Mutations in a nanobody against a Paenibacillus phage ABA sandwich domain

The nanobody covers a surface where an exposed β-strand runs beside a helix and the N-terminal segment. This surface belongs to a phage ABA sandwich domain-containing protein from Paenibacillus, of which the sequence may represent one domain. Nothing here was measured: all structures and all effects on binding are a model's predictions.

Target sequence: MTREEILSREDILRMKPGRELDAKVALAVMGFKEITVVGSHYFTDPIDTSLKSYSSDISAAWEVVEKMRTKHKQYITIIDNPHLSYDVRFSEDKSAAFVRLSSLPHAICRAALLAVMDKEAEA

Starting nanobody sequence: QVQLVESGGGLVRTGGSLRLSCAASGSISNFKNLKWYRQAPGLQREWIATIDRDGKIDYASSVEGRFTGSRENEETVYLYLNNLEPEDTAVYYCEVTSKRFNISYWGQGTQVTVSS

Predicted structure:
């Protein structure tokens, strides 16, 4: 872990849906190398490509699910609860804790970041 | 979330001075470096100064001795432009980068115009 920026488990658990969460997912999960922000506009590589709304658009969030499977060898568990909340986790062996949120794209993004960070900590 | 806004640009005569500011909507002390760039029409963006977390400042040779950077607080940085020349005419930008995730935050720029 570098000293230039510290992203803790607690920081991830507090992240709201939005462009900062989307940017971190793009870099940590999706394999993009950099994000450029000009004012309120977020871009991925290559230049002029708009950052997808991973944490608010279910189509974009599903790309996270697929990347977690193919690149990170982590697979999703989703539990749909009666009161319009979702439990989501990514794991290889069902040992990971669930993220519970009312927004499925948000829960997918947060769970994906936690899984990637937890795997780094095991190394 | 960090947003950067540059200000302080304007029209000034050769030999004049300006103070540019870079204001952040969040703390910039969490980033290793804040950088100043400028871009003249039709040219590539040019690095001009870097201010690290400890307040140490490095300058491009083209501006060393004429430009001075300083950190005002965790949200605001200044760049003092002295002995301005027509060649300093450009849009000036500030930028910070999150090294862990390689996210670069840029302002929209402030225009500096130096007349002869």
């Amino acid at each position: 872990m570098t000293r230039e920026e510290i992203l803790s488990r607690e920081d991830i658990l507090r992240m709201k849906p939005g462009r900062e969460l989307d940017a971190k997912v793009a870099l940590a999960v999706m394999g993009f190398k950099e994000i450029t922000v000009v004012g309120s506009h977020y871009f991925t590589d290559p230049i002029d490509t708009s950052l997808k709304s991973y944490s608010s658009d279910i189509s974009a969030a599903w790309e996270v699910v697929e990347k977690m499977r193919t690149k990170h060898k982590q697979y999703i568990t989703i539990i749909d609860n009666p009161h319009l909340s979702y439990d989501v986790r990514f794991s290889e062996d069902k040992s990971a804790a669930f993220v519970r949120l009312s927004s499925l794209p948000h829960a997918i993004c947060r769970a994906a970041l936690l899984a990637v960070m937890d795997k780094e900590a095991e190394a | 979330q960090v947003q950067l806004v540059e200000s302080g640009g304007g029209l000034v005569r050769t030999g004049g001075s300006l103070r540019l500011s870079c204001a952040a909507s969040g703390s910039i002390s969490n980033f290793k470096n804040l950088k100043w760039y400028r871009q003249a029409p039709g040219l590539q963006r040019e690095w001009i100064a870097t201010i690290d977390r400890d307040g140490k400042i490095d300058y491009a040779s083209s501006v060393e001795g004429r430009f001075t950077g300083s950190r005002e607080n965790e949200e605001t940085v200044y760049l003092y432009l002295n002995n301005l020349e027509p060649e300093d005419t450009a849009v000036y930008y500030c930028e910070v980068t999150s090294k862990r995730f390689n996210i670069s935050y840029w302002g929209q720029g402030t225009q500096v115009t130096v007349s002869s």

Numbering is sequential along each chain and follows no antibody scheme. At the start, the binder's third hypervariable loop, CDR3, supplies most contacts. Binder residues Asn102, Ser104 and framework Trp106 form main-chain hydrogen bonds with the target's Ile35, Val37 and Gly39, as neighbouring strands do in a sheet. The binder's Phe101, Ile103 and Tyr105 reach the target helix containing Glu20, Lys24 and Leu27. Each design is made from, and compared with, the best so far, called the incumbent. Mutated residues always belong to the binder.

1. Ile103 to Val and Tyr105 to Asp alter CDR3. Ile103 rests against the target's Leu27 and Ile35, while Tyr105 hydrogen-bonds to Glu20 and lies against Val37. Predicted affinity is much lower, and the model cannot place the binder reliably. Valine shortens a hydrophobic contact, and aspartate would bring negative charge toward Glu20. Either could be responsible.

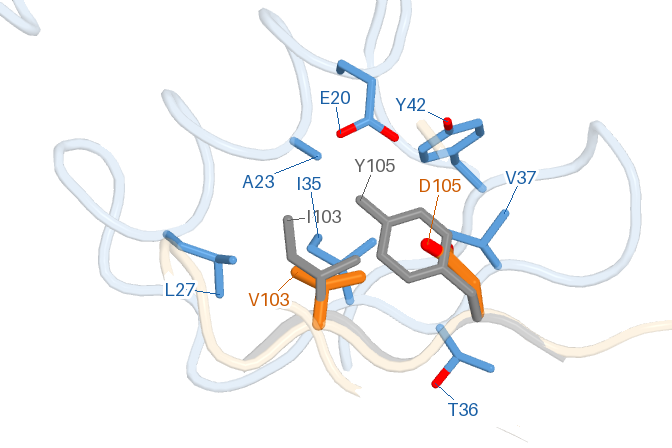
Ile103 to Val and Tyr105 to Asp, overlaid on the earlier pose near target Glu20, Leu27, Ile35 and Val37, with old side chains gray, new ones orange and target residues blue. These views use one predicted model apiece and draw its polar contacts as dashes; a bond that most other predictions lack is treated as absent in the text.

2. Lys32 to Arg changes a CDR1 residue with no persistent target contact, and Ile103 to Val again shortens the side chain beside target Leu27 and Ile35. This design is less likely to bind, by the model, and its placement is uncertain. Looser packing at 103 is a plausible cause, although an effect of Arg32 cannot be excluded.

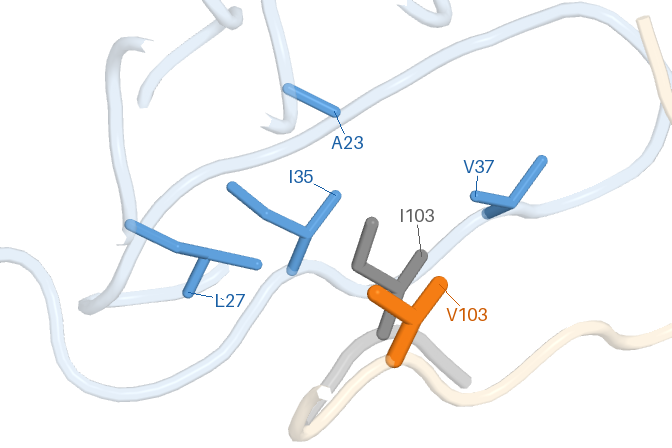
Ile103 to Val, with target Ala23, Leu27, Ile35 and Val37.

3. Asn102 to Phe is made alone. This CDR3 asparagine hydrogen-bonds to the target's Lys33 backbone, touches Glu34 and pairs through its own main chain with Ile35. Predicted affinity decreases, and no dependable pose emerges. Phenylalanine has no side-chain group to replace the bond to Lys33, and its ring probably suits this polar site poorly.

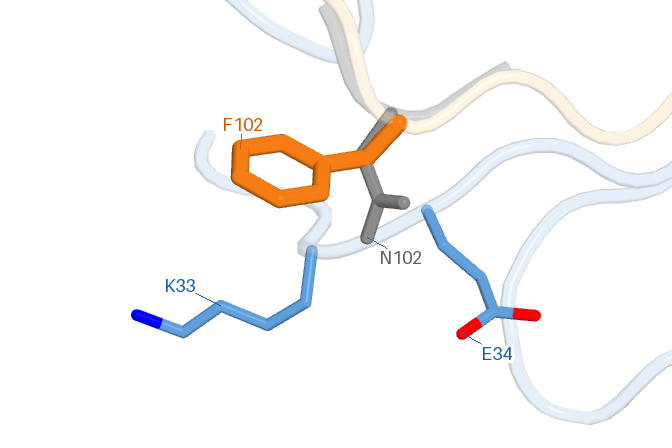
Asn102 to Phe, with target Lys33 and Glu34.

4. Asp52 to Thr, in CDR2, accompanies Lys99 to Arg, in CDR3. Asp52 has no regular partner on the target, whereas Lys99 touches Glu4. Predicted affinity is essentially unchanged, so the incumbent stays. Thr52 also lacks a partner, and Arg99 touches target Glu5 instead. One basic side chain beside an acidic patch seems about as useful as another.

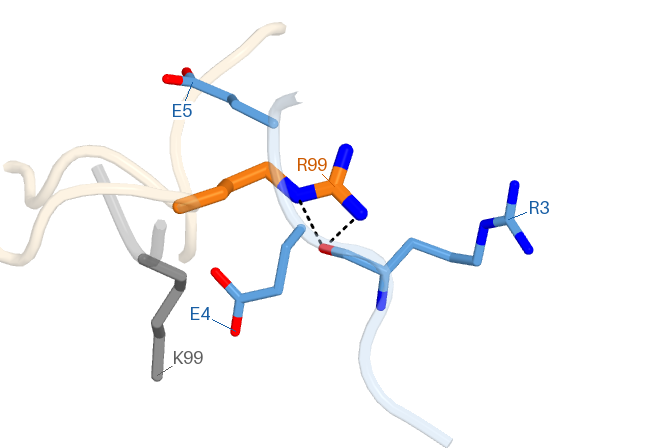
Lys99 to Arg, with target Arg3, Glu4 and Glu5.

5. Ile103 to Lys and Ser104 to Met replace adjacent residues. Ile103 meets target Leu27 and Ile35, and the main chain of Ser104 bonds to those of Ile35 and Val37. The model finds this design far less likely to bind and gives it no trustworthy position. Burying a charge between hydrophobic residues would be costly, which suggests Lys103 as a cause, but methionine is not tested separately.

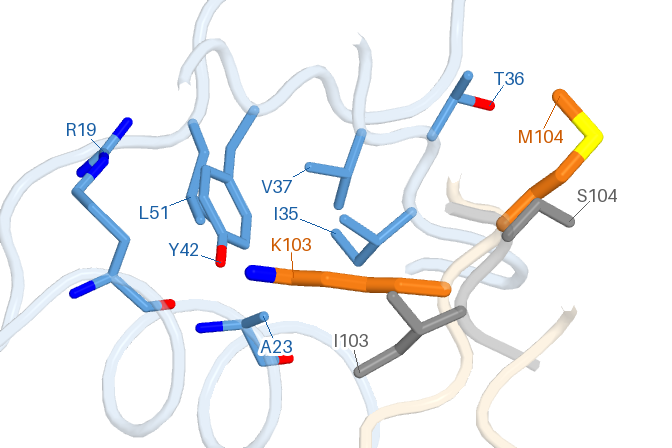
Ile103 to Lys and Ser104 to Met, overlaid on the earlier pose near target Ala23, Ile35, Thr36 and Val37.

6. Ser104 to Ile and Tyr105 to Arg affect the residue paired with the target strand and the ring contacting target Glu20 and Val37. The result is lower predicted affinity, with the binding mode unresolved. Arginine could in principle pair with Glu20, but may not reproduce the flat ring's fit against Val37. The branched isoleucine could also contribute.

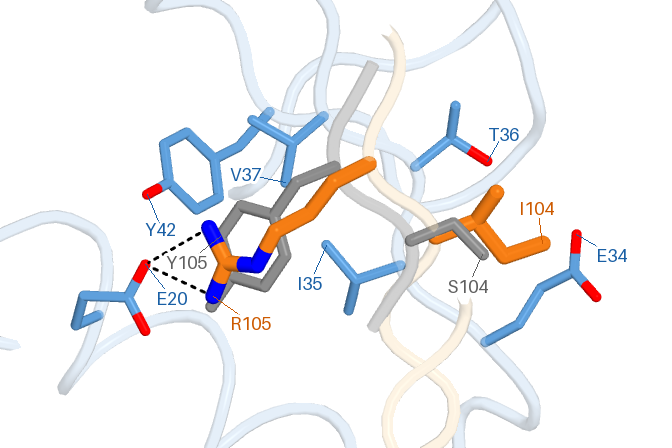
Ser104 to Ile and Tyr105 to Arg, with target Glu20, Glu34, Ile35 and Val37.

7. Ile28 to Leu changes a CDR1 residue without lasting target contacts, while Arg100 to Tyr changes a CDR3 residue lying against target Glu5. Predicted affinity increases, and both mutations enter the incumbent. Leu28 gains no partner, Tyr100 keeps the Glu5 contact, and the binder's Trp106 loses its main-chain bond to target Gly39. These contacts do not explain the gain, which cannot be assigned to either mutation.

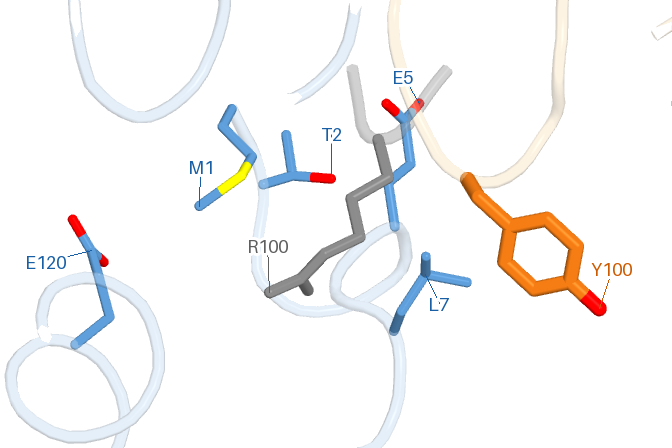
Arg100 to Tyr, with target Met1, Thr2, Glu5 and Leu7.

8. Tyr105 to Asp is now made by itself, replacing the side chain that hydrogen-bonds to target Glu20 and covers Val37. Predicted affinity decreases sharply, and the binder has no well-defined placement. This mutation alone therefore suffices for a large predicted loss. The likely reasons are removal of the ring from Val37 and repulsion between the new carboxylate and Glu20.

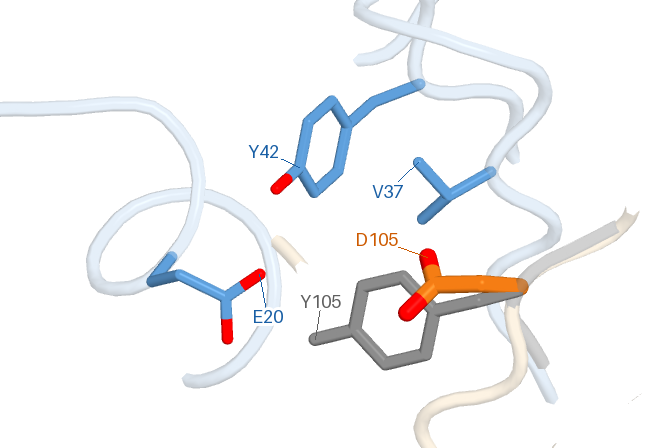
Tyr105 to Asp, overlaid on the earlier pose with target Glu20, Val37 and Tyr42.

9. Ser98 to Asn and Phe101 to Lys both fall in CDR3. Ser98 makes no consistent contact, while Phe101 sits against the target's Leu7, Lys24 and Leu27. By the model, the design is less likely to bind. Neither new residue engages the target steadily. Lysine probably cannot replace a ring on this largely hydrophobic patch, and its charge may be repelled by Lys24, though Asn98 could share responsibility.

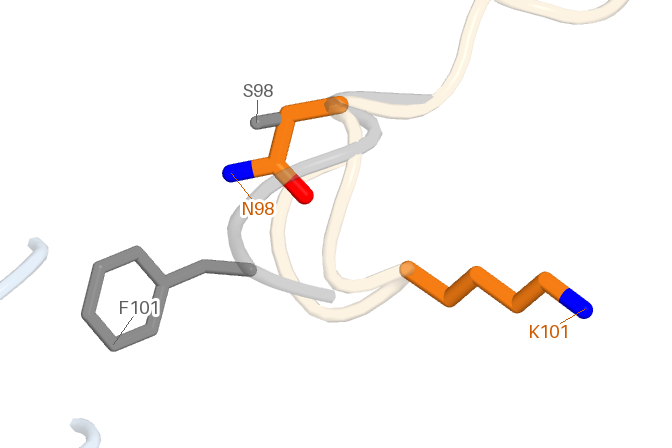
Phe101 to Lys and Ser98 to Asn, with the old binder overlaid on the new pose and no target residue near enough to draw.

10. Ser104 to Val and Tyr105 to Glu revisit the strand-pairing residue and the partner of target Glu20 and Val37. Predicted affinity is far lower, with no reliable docked arrangement. Glutamate reaches further than aspartate but likewise puts an acid near Glu20 and removes the ring. That resemblance to design 8 points toward position 105, without clearing valine.

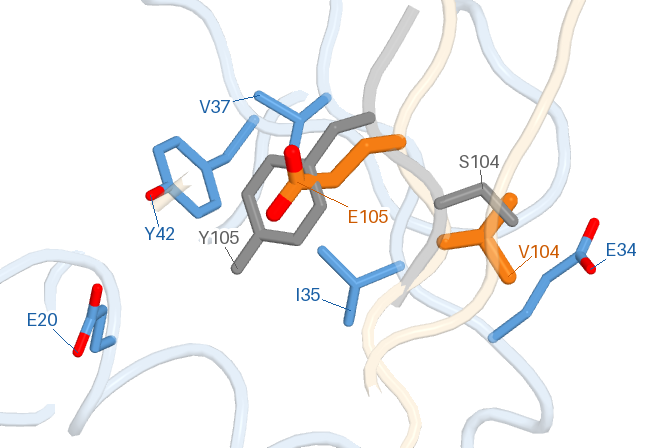
Ser104 to Val and Tyr105 to Glu, with target Glu20, Glu34, Ile35 and Val37.

11. Phe101 to Ile is combined with Asn102 to Tyr. The phenylalanine lies on the target helix at Lys24 and Leu27, and the asparagine engages Lys33, Glu34 and Ile35. A large decrease in predicted affinity follows, leaving the pose uncertain. Isoleucine is hydrophobic but offers less surface than a ring, while tyrosine probably shares the difficulty of Phe102 in design 3.

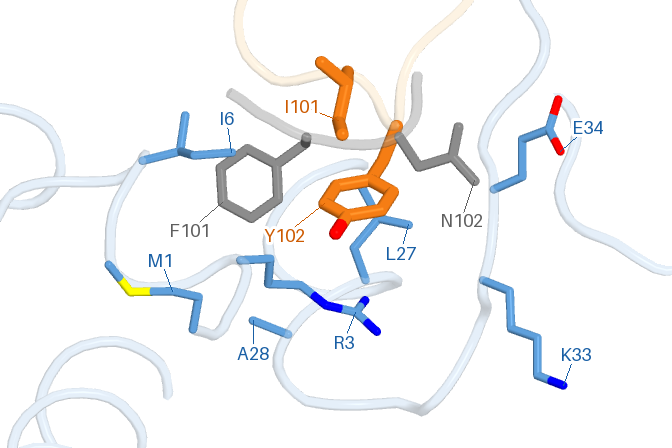
Phe101 to Ile and Asn102 to Tyr, with target Leu27, Ala28, Lys33 and Glu34.

12. Ser104 to Asp and Tyr105 to Glu replace the residues bonded to the target's Ile35–Val37 backbone and to Glu20, respectively. The design is much less likely to bind, by the model, which settles on no convincing complex. Besides losing the tyrosine ring, it presents adjacent acids to a surface bearing Glu20 and Glu34, so repulsion is plausible.

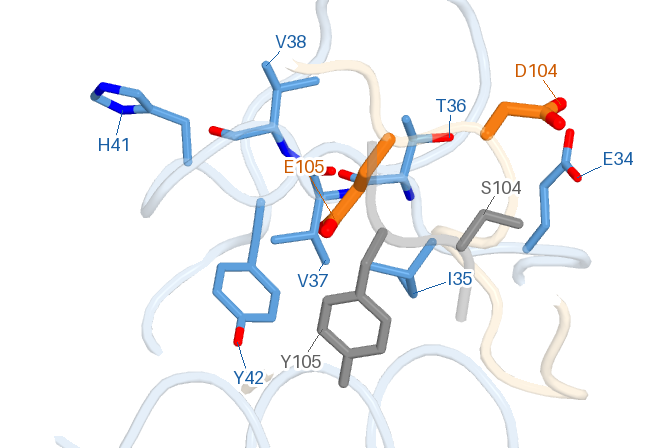
Ser104 to Asp and Tyr105 to Glu, overlaid on the earlier pose near target Glu34, Ile35, Val37 and Tyr42.

13. Arg53 to Ser, in CDR2, and Ser98 to His, in CDR3, change residues that have no steady hold on the target. Predicted affinity is higher, and this design becomes the incumbent. Ser53 still has no partner, while His98 just grazes target Glu20 and Lys24. Histidine may add a little polar contact at the rim, but so faint a touch is a weak explanation, and the mutations are not separated.

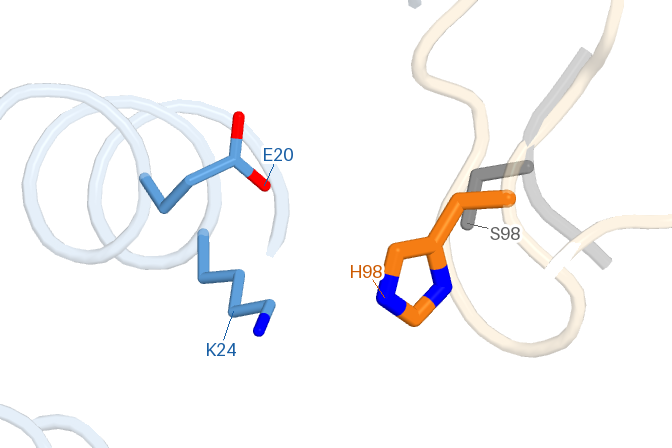
Ser98 to His, with target Glu20 and Lys24.

14. Phe101 to Trp enlarges the ring that, in the incumbent, touches target Lys24 and Leu27. The model rates this design more likely to bind, and the mutation is carried forward. Trp101 keeps those contacts and also reaches target Leu7 and Ala28. The broader indole probably covers the hydrophobic patch more completely, outweighing the contacts lost between binder Gln3 and target Gly39, and between binder Ile103 and target Ala23.

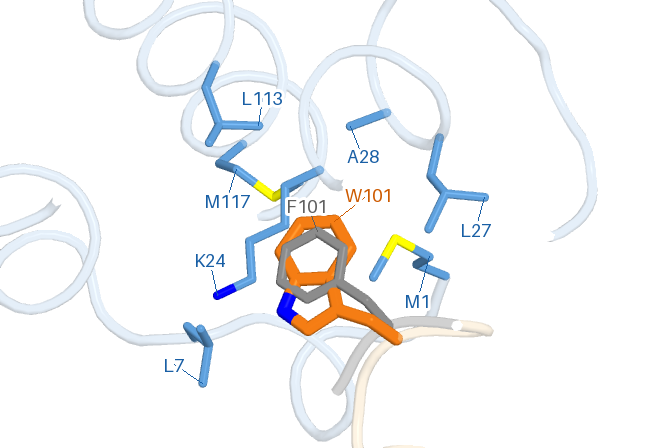
Phe101 to Trp, with target Leu7, Lys24, Leu27, Ala28, Leu113 and Met117.

15. Trp101 to Tyr and Asn102 to Phe replace the ring spanning target Leu7, Lys24, Leu27 and Ala28 and the amide bonded to the Lys33 backbone. Predicted affinity decreases greatly, and the binder's position becomes unreliable. Phe102 is already unfavorable alone in design 3. Tyrosine may add to the loss by covering less of the patch and bringing a hydroxyl into it.

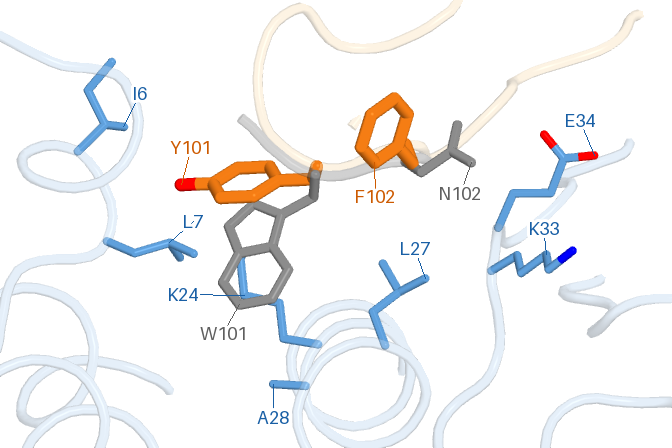
Trp101 to Tyr and Asn102 to Phe, with target Leu7, Lys24, Leu27, Lys33 and Glu34.

16. Trp101 to Tyr recurs with Tyr105 to Thr, changing both the ring near target Leu27 and the ring at Glu20 and Val37. The predicted affinity of this pair is much lower, and no credible pose is found. Threonine keeps a hydroxyl but is probably too short to reach Glu20 or cover Val37. Its share cannot be separated from that of the smaller ring at 101.

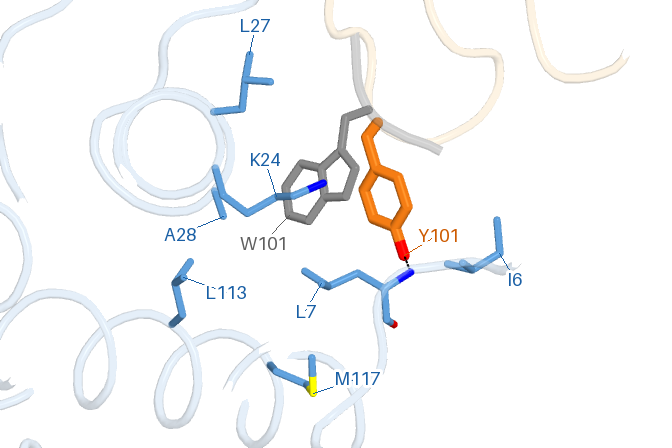
Trp101 to Tyr, with target Leu7, Lys24, Leu27 and Ala28.

17. Asn102 to Asp and Tyr105 to Arg alter the side chains that hydrogen-bond to the target's Lys33 backbone and Glu20. Binding is far less likely, by the model, and the complex is poorly defined. Aspartate resembles asparagine in shape, but cannot donate a side-chain hydrogen bond and would bring an acid near Glu34. Arginine again removes the ring from Val37, so both may contribute.

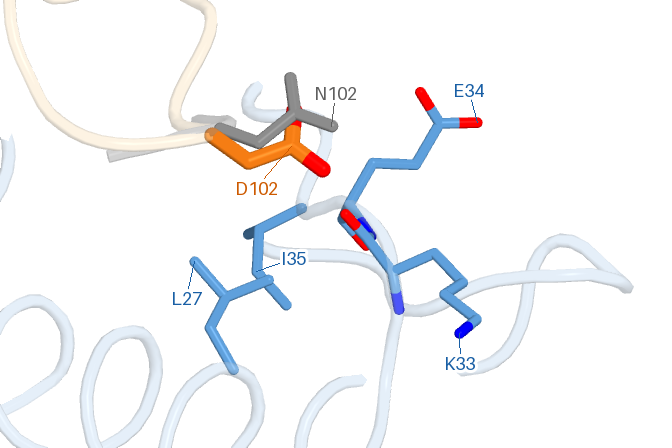
Asn102 to Asp, overlaid on the earlier pose with target Leu27, Lys33, Glu34 and Ile35.

18. Tyr100 to Ser removes a ring that now touches target Glu4, and Ser104 to Lys lengthens the residue paired with Ile35 and Val37. Predicted affinity stays about the same, and the incumbent is retained. Ser100 has no stable contact, while Lys104 preserves the main-chain bonds and reaches target Glu34. Both positions may be permissive, or a favorable lysine beside an acid may offset the lost ring.

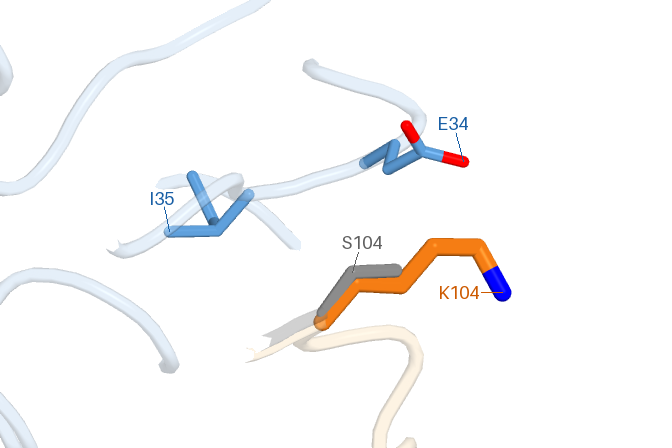
Ser104 to Lys, with target Glu34 and Ile35.

The best design overall is design 14, carrying Ile28 to Leu, Arg53 to Ser, Ser98 to His, Arg100 to Tyr and Phe101 to Trp. Its predicted affinity is much higher than that of the starting nanobody, although the modelled interface is only moderately confident.

Final nanobody sequence: QVQLVESGGGLVRTGGSLRLSCAASGSLSNFKNLKWYRQAPGLQREWIATIDSDGKIDYASSVEGRFTGSRENEETVYLYLNNLEPEDTAVYYCEVTHKYWNISYWGQGTQVTVSS

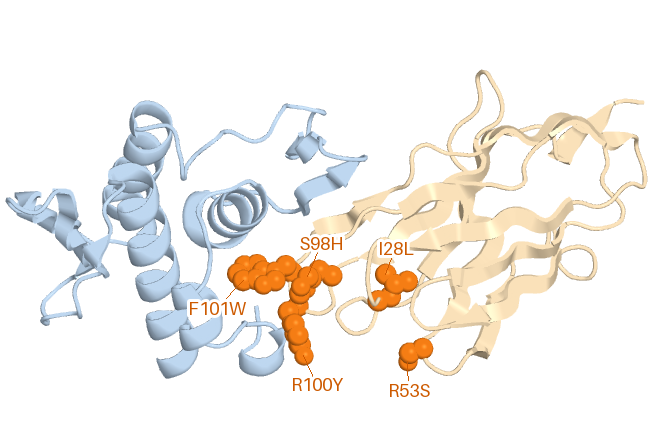
The final complex, with the target pale blue, the binder pale orange and side chains that differ from the start as orange spheres.

The predictions favor a binder that pairs its main chain with the target strand at Ile35 and Val37, through positions 102, 104 and 106, and anchors side chains around that pairing. Position 101 favors a large aromatic ring over target Leu7, Lys24, Leu27 and Ala28, with tryptophan the only gain traced to a single mutation. Position 102 favors asparagine, bonded to the Lys33 backbone. Position 103 appears to need isoleucine's hydrophobic bulk against Leu27 and Ile35, although it is never changed alone. Position 105 favors tyrosine, which both bonds to Glu20 and covers Val37. Positions 99, 100 and 104 seem more tolerant, on the evidence of paired mutations.

The predictions most directly disfavor aspartate at 105 and phenylalanine at 102. Paired mutations also argue against other acids at 102, 104 or 105, lysine at 101 or 103, shortening 103, and giving up the ring at either 101 or 105.